# Worked Trials on a Minibinder for Glutaryl-CoA Dehydrogenase

The target is glutaryl-CoA dehydrogenase from Burkholderiaceae, an enzyme that breaks down glutaryl-CoA; the sequence shown may be only one domain of it.

Target sequence: MNFTPTEDQALMVSAAKRMVQLRIDPILERHPKDRPLPKSAMLEIFKEFAELGITAPRLPVEAGGGGLKMLDYGMILEQLPPVVALSLASHEGTILRIHLGCPDAIRDRYLPDLIAGRKIACTANTEANAGSDSGAIRTRLEMEGEDAYLTGCKMWITNASIADVINVSCTIGADDNGKPVTRRALVDRSEVVGPAKLNLPEWTQRRSLVQT

The target's site is mixed. Its helices offer a greasy patch at L96 and L100, ringed by charged R58, E62, R97, D104 and R107. A loop presents K69 and M70, another G101, C102 and P103. A strand carries T182, R183 and R184, with N125, S134 and I137 nearby.

The binder is a 94-residue minibinder. It meets this site mainly through a long loop, a short strand and two helices, all between P55 and E90.

Starting sequence: GIEEIYKKLKKAFDEYGLDISELEEEEIDEGDKEYSLEVSKKDGDSSKRLKLGKPETIINFEPDDIFVDLDNLDKNDDVIDLLADFVLDELDNN

Predicted structure:
Amino acid sequence: MNFTPTEDQALMVSAAKRMVQLRIDPILERHPKDRPLPKSAMLEIFKEFAELGITAPRLPVEAGGGGLKMLDYGMILEQLPPVVALSLASHEGTILRIHLGCPDAIRDRYLPDLIAGRKIACTANTEANAGSDSGAIRTRLEMEGEDAYLTGCKMWITNASIADVINVSCTIGADDNGKPVTRRALVDRSEVVGPAKLNLPEWTQRRSLVQT
Amino acid sequence: GIEEIYKKLKKAFDEYGLDISELEEEEIDEGDKEYSLEVSKKDGDSSKRLKLGKPETIINFEPDDIFVDLDNLDKNDDVIDLLADFVLDELDNN
């Protein structure tokens, strides 16, 4: 059964097609197709996404978003060249995770530039031997006062090489029963100093297994 | 409080075709609590776990879990609908 879009959905699809044809395709054609786009080209493209209002389509309008539902966003993504569609989806999903799960101060600090397409975000979960099991995560976060050290290897991370803001799953050790305690760390690439040292946002999450 | 938030979640998620489990409460530190619940499609086999609490409180979670700032849910009516839409998307994409 074919889906029939509403009038508003058809207008959004048409606007996305025009953006791709008139704004995105010329940028892509200036670059070799056998390698990743440079960050500068991706930022040009993300600014076009921001002009269309699709960097944070599902966020409410008062939060700077587009106020769309997932069906509407999916219809727009289908119009995009695959390589940039995947990058946009990773970026948008990270914006949602920040909006939903970070404190006000962190949302206020990072969301405006991400929504405006001035900075790029990604989420880094996957590791070679972890699969989907959080107990197998080996990326490790260690704190020394205000400094944070993040050590590990993530794989298959869309936008990782160009991202300004990286949402990373990691572990801080084990609980009393030997079960791994996991966290998410929000890494601001502009604050990273040296290969062994990261400056993390104040927001973190972990779970302790507490038996009564 | 949390009972009112749960009622709002259940109502909104039902409109998206989503069932939510009973709320499970955990005490993290003295005075701090976090909550979890499972969300599934009414006719689906898979589920997503939501973790609701304070962002700065230590909460151990799976990479696939969706963490939500409980204060944000309490303050902003639009967040509940956003969460439902996001969870539905995550269930459809596994």
């Amino acid at each position: 059964m074919n889906f029939t879009p509403t009038e508003d959905q058809a207008l959004m699809v048409s606007a996305a097609k025009r953006m791709v044809q008139l704004r995105i395709d010329p940028i892509l054609e200036r670059h070799p197709k056998d390698r990743p786009l440079p960050k500068s080209a991706m930022l040009e493209i993300f600014k076009e996404f921001a002009e269309l209002g699709i960097t944070a389509p599902r966020l409410p309008v008062e939060a700077g978003g587009g106020g769309l539902k997932m069906l509407d966003y999916g219809m727009i993504l289908e119009q995009l060249p695959p390589v940039v569609a995947l990058s946009l989806a990773s970026h948008e999903g990270t914006i949602l995770r920040i909006h939903l799960g970070c404190p006000d101060a962190i949302r206020d600090r990072y969301l405006p530039d991400l929504i405006a397409g001035r900075k790029i975000a990604c989420t880094a979960n996957t590791e070679a031997n972890a699969g989907s099991d959080s107990g197998a995560i080996r990326t490790r976060l260690e704190m020394e006062g205000e400094d944070a050290y993040l050590t590990g290897c993530k794989m298959w991370i869309t936008n990782a090489s160009i991202a300004d803001v990286i949402n990373v799953s990691c572990t801080i050790g084990a609980d009393d029963n030997g079960k791994p305690v996991t966290r998410r760390a929000l890494v601001d690439r502009s604050e990273v100093v040296g290969p062994a040292k990261l400056n993390l946002p104040e927001w973190t999450q972990r779970r302790s297994l507490v038996q009564t | 409080g949390i009972e009112e938030i749960y009622k709002k979640l259940k109502k909104a998620f039902d409109e998206y075709g989503l069932d939510i489990s009973e709320l499970e409460e955990e005490e993290i530190d003295e005075g701090d609590k976090e909550y979890s619940l499972e969300v599934s499609k009414k006719d689906g086999d898979s589920s997503k776990r939501l973790k609701l609490g304070k962002p700065e409180t230590i909460i151990n979670f799976e990479p696939d879990d969706i963490f939500v700032d409980l204060d944000n849910l309490d303050k902003n009516d639009d967040v509940i609908d956003l969460l439902a839409d996001f969870v539905l998307d995550e269930l459809d994409n596994n």

All structures and outcomes here are computed by a model; no assay has measured any of them. In each trial, mutations are made in the parent sequence, the best design so far, and the result replaces it only if predicted binding improves.

## Trial 1: I59F, P63D, F86M, D89Y

Problem. I59 and P63 sit in the binder's long loop, F86 and D89 on helix 3. What happens when all four change together?

Solution. Predicted affinity falls sharply, and the parent sequence stays. In the parent, P63 rests against the target's N125, S134 and I137, F86 covers L96, R97 and L100, and D89 pairs with R58; I59 only grazes T182. The model cannot place the variant reliably, so its new contacts are unreadable. Losing the negative charge opposite R58 may contribute, but the four mutations cannot be separated.

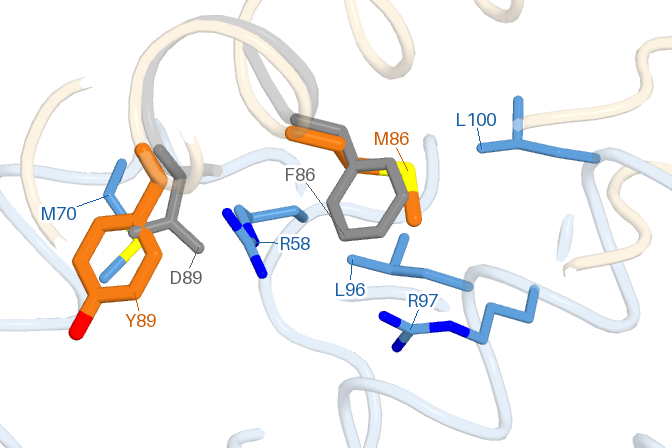
Close-up of F86M and D89Y laid onto the parent's pose, with the old side chains gray, the new ones orange and the target's R58, M70, L96, R97 and L100 blue. The close-ups each come from a single predicted structure, whose polar contacts are dashed; only those that persist from model to model count as bonds in the text.

## Trial 2: E56D, L82Y, L83I, D89N

Problem. E56 is in the loop; L82, L83 and D89 are on helix 3. Does this milder-looking set suit the target?

Solution. Predicted binding is much weaker, so the parent sequence is kept. There, L82 lies on the target's R58, L96 and L100, L83 touches L100, and D89 forms a salt bridge with R58. E56 has only slight contact with P103. Again no dependable pose emerges. Tyrosine's bulk and polar hydroxyl may fit the greasy patch poorly, though no single mutation can be blamed.

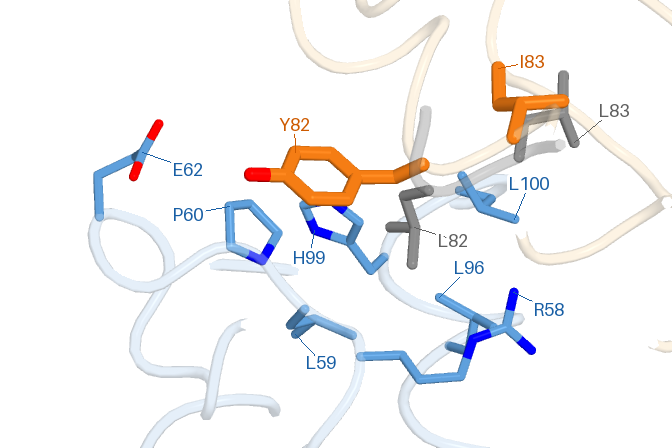
Close-up of L82Y and L83I, with the target's R58, L59, P60, E62, L96, H99 and L100.

## Trial 3: F61I

Problem. F61 is in the loop that runs beside the target's strand. Can isoleucine replace the aromatic ring?

Solution. On its own, F61I makes predicted affinity drop steeply, and it is not carried forward. F61 lies against the target's R183, while its backbone hydrogen-bonds to T182. The variant has no trustworthy pose, and the parent's contacts do not explain why one change between greasy residues costs so much.

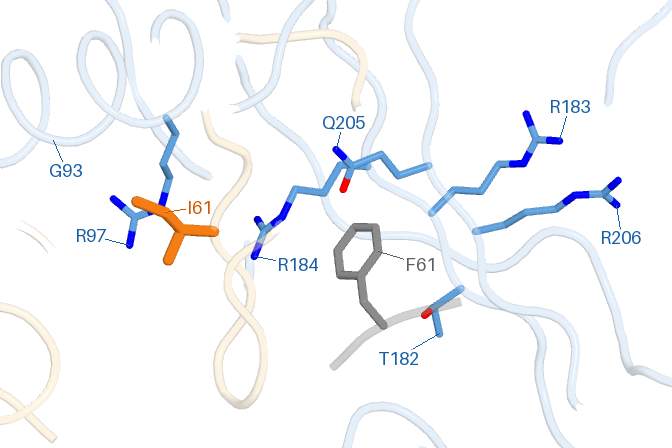
Close-up of F61I laid onto the parent's pose, with the target's G93, R97, T182, R183, R184, Q205 and R206.

## Trial 4: E62G

Problem. Next door in the loop, E62 becomes glycine. Does its side chain matter?

Solution. The variant is predicted to bind more weakly, and the parent sequence stands. E62 hydrogen-bonds to the target's S134; G62 keeps no steady contact, probably because glycine has no side chain to offer. The pose also shifts, and binder residue D85 loses its hydrogen bond to the backbone of M70.

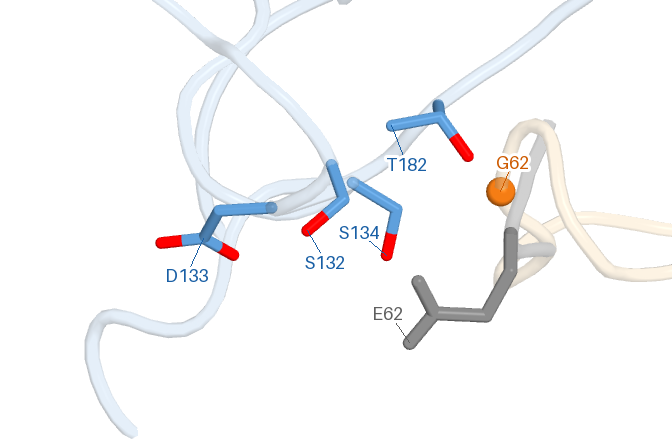
Close-up of E62G, with the target's S132, D133, S134 and T182.

## Trial 5: D78N

Problem. D78, on helix 3, swaps its charge for a neutral amide. Does that help?

Solution. Predicted affinity is essentially unchanged, so the mutation is not adopted. D78 touches the target's P60 and sits near E62, which is also negative. N78 hydrogen-bonds to E62 instead, as expected once the like charges are gone. Binder residue D71 also moves out of close range of the target's D104. Why these apparent improvements bring no gain is not clear from the contacts.

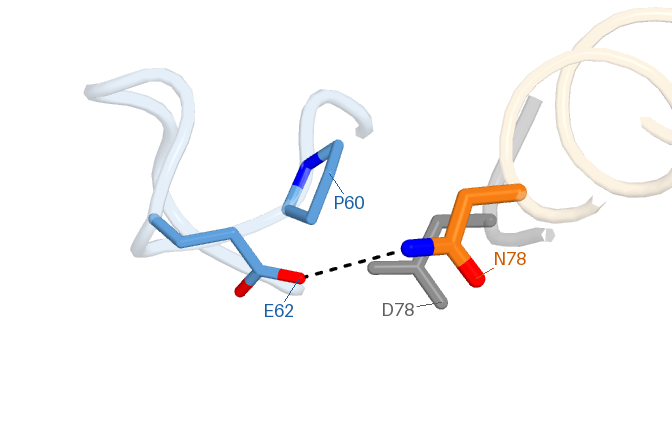
Close-up of D78N, with the target's P60 and E62.

## Trial 6: P55Y, N60L, V68W

Problem. P55 and N60 are loop residues, and V68 is on strand 5. Can all three be made larger and greasier?

Solution. Predicted binding becomes far weaker, leaving the parent sequence in place. P55 nestles against the target's G101, C102 and P103. N60 has slight contact with P180, V181 and T182, and V68 with L100 and G101. With no reliable pose for the variant, crowding by the larger side chains is only a plausible reason, and their shares cannot be told apart.

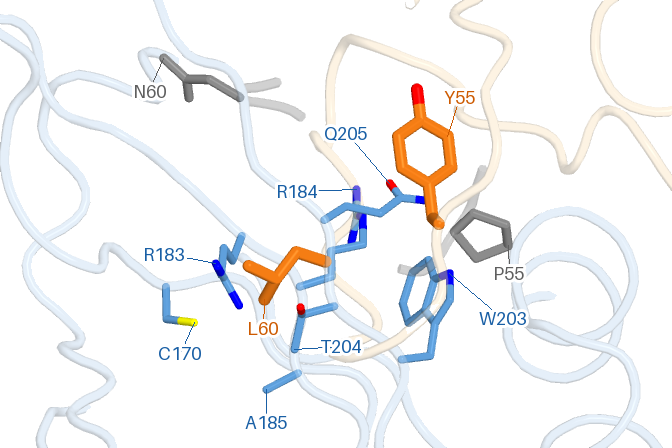
Close-up of P55Y and N60L laid onto the parent's pose, with the target's C170, R183, R184, A185, W203, T204 and Q205.

## Trial 7: P63L

Problem. P63 lies in the loop. Will a larger greasy side chain do its job?

Solution. Predicted affinity decreases, and proline is retained. P63 touches the target's N125, S134 and I137, with a backbone hydrogen bond to R184. L63 holds on to I137 only, and its backbone bonds to T182 instead. Leucine's different shape probably disturbs the fit. D71 also loses its closeness to the target's D104, without visible benefit.

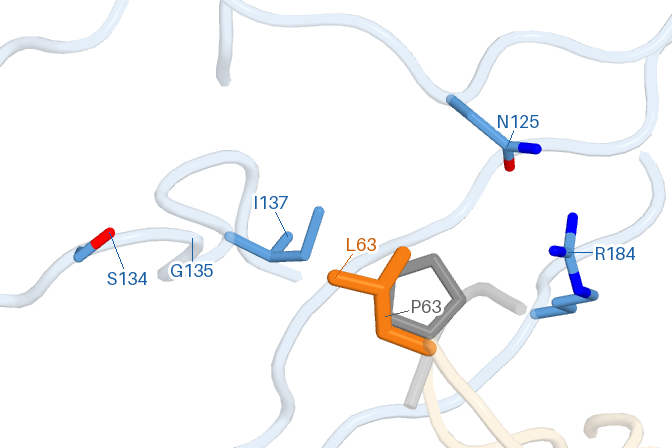
Close-up of P63L, with the target's N125, S134, G135, I137 and R184.

## Trial 8: F61V, D69S

Problem. Loop residue F61 and strand residue D69 both shrink. Is the interface tolerant?

Solution. The pair is predicted to bind much more weakly, so neither mutation is kept. F61 rests on the target's R183. D69 forms a salt bridge with R107 and pairs backbone to backbone with L100, though it also sits near like-charged D104. The variant cannot be placed with confidence. Serine cannot replace the salt bridge, which may matter, but the two effects are inseparable.

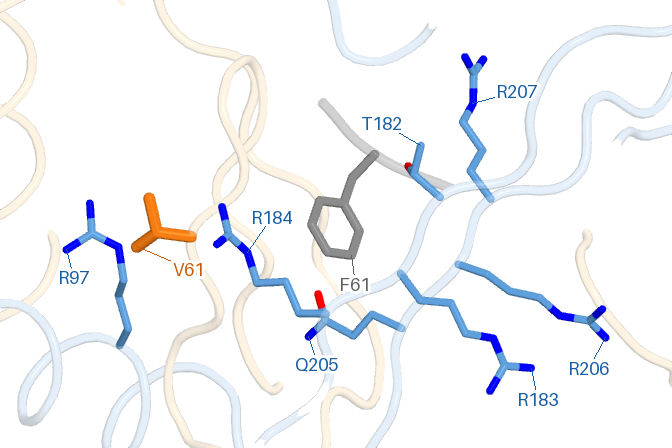
Close-up of F61V laid onto the parent's pose, with the target's R97, T182, R183, R184, Q205, R206 and R207.

## Trial 9: F61I, D69N, D74E, V79N

Problem. F61I returns in company: D69N on strand 5, D74E on helix 2 and V79N on helix 3. Does the company change the result?

Solution. Predicted affinity rises, and all four mutations enter the parent sequence. I61 loses the packing on the target's R183 but makes backbone hydrogen bonds with T182. N69 gives up the salt bridge with R107, keeps its backbone pairing with L100, touches G101 and bonds to the backbone of C102. N79 gains a hydrogen bond to H99, while position 74 has no steady contact before or after. Nearby, N72 adds bonds to the backbones of L100 and C102. A neutral amide beside D104 avoids like-charge repulsion, a possible advantage, but the gain belongs to the group.

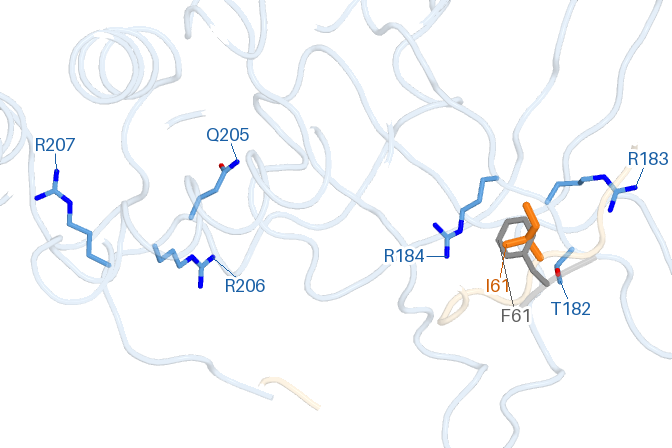
Close-up of F61I, with the target's T182, R183, R184, Q205, R206 and R207.

## Trial 10: N72Q

Problem. N72 is on helix 2. Glutamine carries the same amide on a longer chain; is it equivalent?

Solution. Predicted binding is far weaker, and N72 remains. Its side chain hydrogen-bonds to the target's R107 and to the backbones of H99, L100 and C102. Q72 loses all of these, and the pose shifts. Since the chemical group is the same, the extra length is the likely problem. New contacts from binder residue T57 to G101, C102 and P103 do not make up for it.

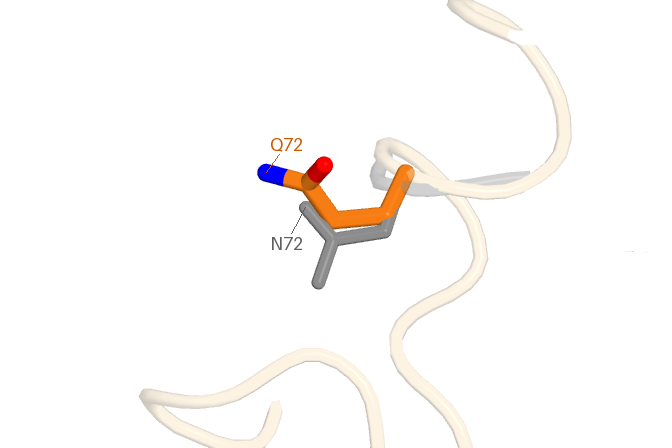
Close-up of N72Q with the old binder laid onto the new pose; no target residue is close enough to be drawn.

## Trial 11: P63D

Problem. P63 is tested again in the loop, now with a charged replacement alone. Does aspartate find a partner?

Solution. Predicted affinity falls, and the parent sequence is unchanged. P63 now touches the target's N125, I137 and S169, with backbone hydrogen bonds to N125 and R184. D63 sits by V181 and bonds to the backbone of T182 in a different pose. A charged side chain is probably a poor match for greasy I137.

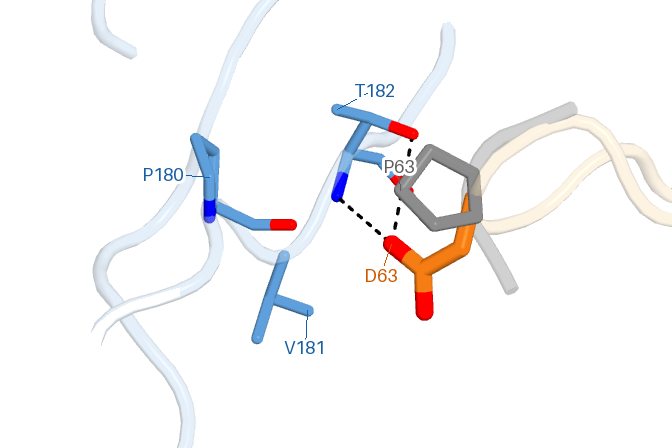
Close-up of P63D with the old binder laid onto the new pose, and the target's P180, V181 and T182.

## Trial 12: I59D

Problem. I59 lies in the loop near the target's basic strand. What does a negative charge do there?

Solution. I59D is predicted to bind more tightly and joins the parent sequence. I59 merely brushes T182 and R183; D59 forms a salt bridge with R183. Opposite charges attract, the likely source of the gain. Binder residue K75 also no longer sits close to like-charged R107.

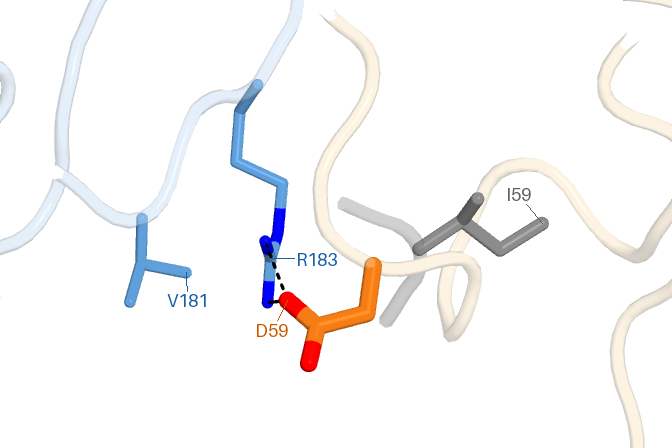
Close-up of I59D, with the target's V181 and R183.

## Trial 13: D85Q, D89S

Problem. Two acids on helix 3 become neutral. Can the interface spare them?

Solution. Predicted binding is stronger, and both mutations are carried forward. This is surprising: D85 and D89 each form a salt bridge with the target's R58, and D85 also bonds to the backbone of M70. Q85 has only light contact with R58, L68, K69 and M70, while S89 hydrogen-bonds to R58. Binder residue Y16 also loses its bond to K69. The contacts do not explain the improvement.

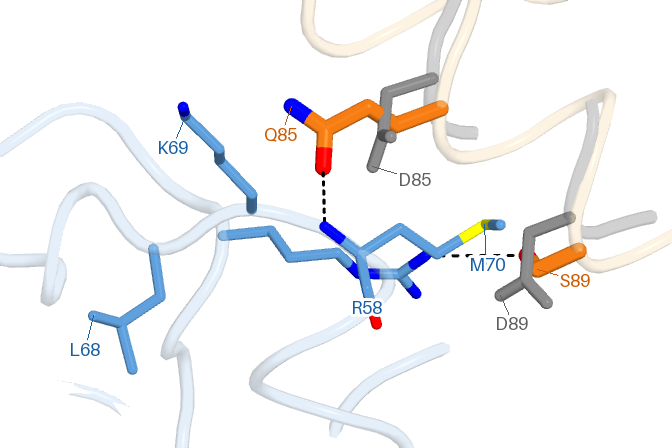
Close-up of D85Q and D89S, with the target's R58, L68, K69 and M70.

## Trial 14: D65K

Problem. D65 is in the loop. What if its charge is reversed?

Solution. Predicted affinity drops markedly, so D65 stays. Its backbone hydrogen-bonds to the target's R184; K65 loses that bond and lies loosely near R97. A positive side chain among arginines is likely to be repelled. Backbone bonds from E62 to R184 and from P63 to N125 vanish too, despite a new salt bridge between binder D81 and target K69.

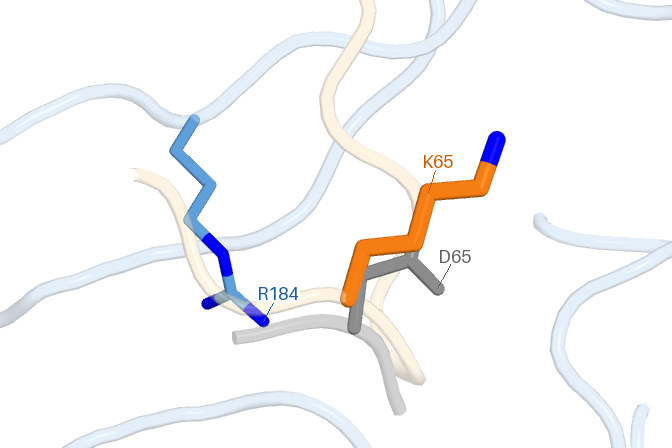
Close-up of D65K, with the target's R184.

## Trial 15: I61T, E62D, K75N

Problem. Loop residues I61 and E62 and helix 2 residue K75 all become smaller. Does enough contact survive?

Solution. The variant is predicted to bind more weakly and is set aside. T61 keeps one backbone bond to the target's T182 but loses its contact with R184. D62 barely reaches S134, perhaps because its side chain is shorter, and N75 loses the salt bridge with D104. The shares of the loss are unknown.

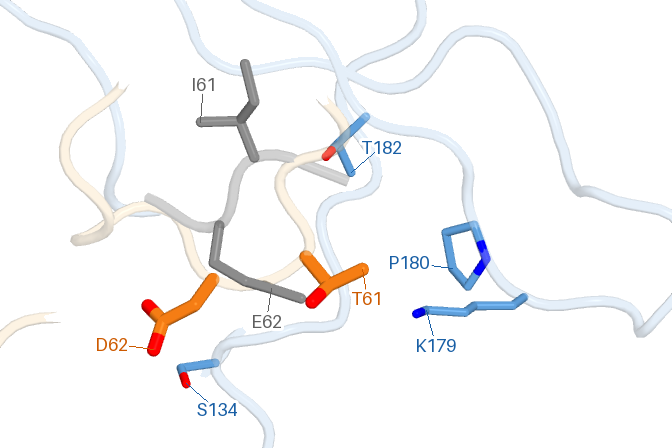
Close-up of I61T and E62D with the old binder laid onto the new pose, and the target's S134, K179, P180 and T182.

## Trial 16: P63Q, F67T, N72Y, L82E

Problem. The mutations fall in the loop, strand 5, helix 2 and helix 3. Can these positions change together?

Solution. Predicted binding weakens greatly, and none is kept. Q63 loses a backbone bond to the target's N125. T67 gives up F67's contacts with G101 and T212. Y72 keeps a bond to H99 but not those to the backbones of L100 and C102. E82 leaves L96 and L100 for P60 and H99; a charge suits a greasy patch badly, a likely but unisolated part of the loss.

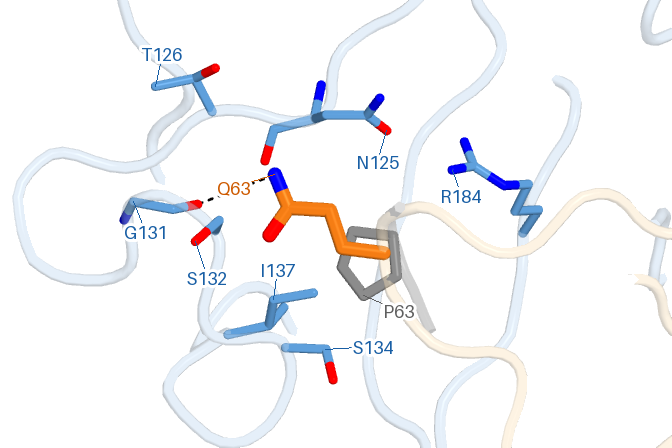
Close-up of P63Q, with the target's N125, T126, G131, S132, S134, I137 and R184.

## Trial 17: P63T, N69Y

Problem. Loop residue P63 becomes threonine, and strand residue N69 becomes tyrosine. Is either role preserved?

Solution. Predicted affinity decreases, and the parent sequence holds. T63 keeps both backbone bonds, to the target's N125 and R184, but loses contact with S134 and S169. Y69 keeps its pairing with L100 and touches G101 and P103, yet no longer bonds to the backbone of C102, perhaps because it lacks the amide. The two effects cannot be divided.

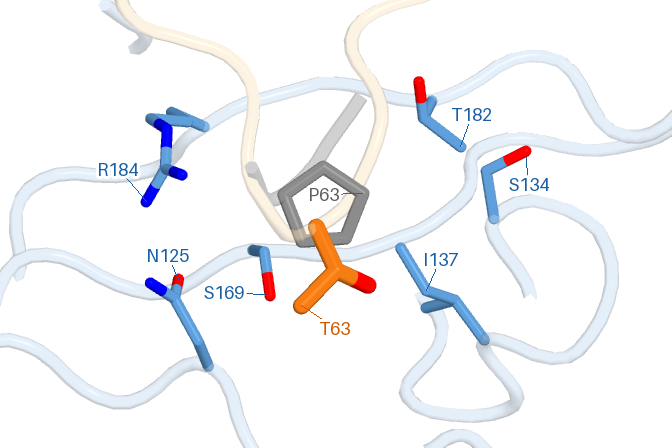
Close-up of P63T, with the target's N125, S134, I137, S169, T182 and R184.

## Trial 18: E38Y, S46K, I58S

Problem. E38 is on strand 3, S46 in a loop, and I58 in the long loop. Can changes at or beyond the interface's edge matter?

Solution. Predicted affinity increases, and all three mutations are adopted. Positions 38 and 46 have no steady target contact before or after, and position 58 only grazes R183 in both versions. Binder D81 gains a salt bridge with the target's K69, while E62 loses its packing on S134. These small shifts do not clearly account for the gain.

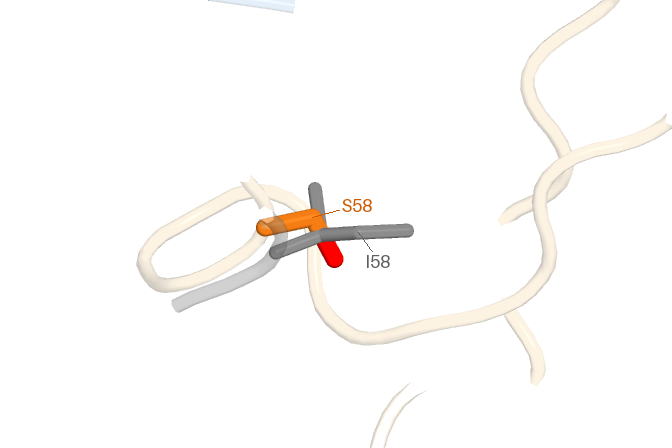
Close-up of I58S; no target residue is close enough to be drawn.

## The final design

The last parent sequence is the best overall, and its predicted binding is far stronger than the starting design's. It carries E38Y, S46K, I58S, I59D, F61I, D69N, D74E, V79N, D85Q and D89S.

Final sequence: GIEEIYKKLKKAFDEYGLDISELEEEEIDEGDKEYSLYVSKKDGDKSKRLKLGKPETSDNIEPDDIFVNLDNLEKNDDNIDLLAQFVLSELDNN

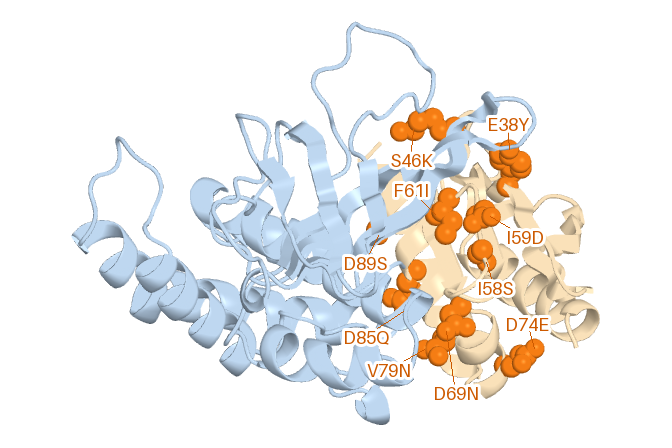
The whole final complex, target pale blue and binder pale orange, with the side chains that differ from the start shown as orange spheres.

## What this target wants from a binder

The predictions favor a compact proline at 63, beside the target's N125 and I137. Leucine and aspartate each weaken predicted binding alone, and glutamine and threonine appear only in losing groups. They also favor asparagine at 72, whose side chain reaches R107 and the backbones of H99 and L100; even glutamine fails there.

Near the basic strand, a negative charge at 59 suits R183, whereas a lysine at 65 is strongly disfavored. E62 is worth keeping over glycine. Position 61 depends on context: isoleucine fails alone in the starting design, yet belongs to a successful group later.

At 69, asparagine is part of that same group, while serine and tyrosine occur only in losing ones. L82 and F86 cover the greasy patch around L96 and L100, and every set that replaces either loses, though none isolates the cause. At 85 and 89, glutamine and serine together beat two acids, so more salt bridges do not always mean stronger predicted binding.

In short, the predictions favor greasy side chains over L96 and L100, a well-sized amide at 72, and an acid facing R183. They advise against positive charge near the arginines and against disturbing the proline at 63.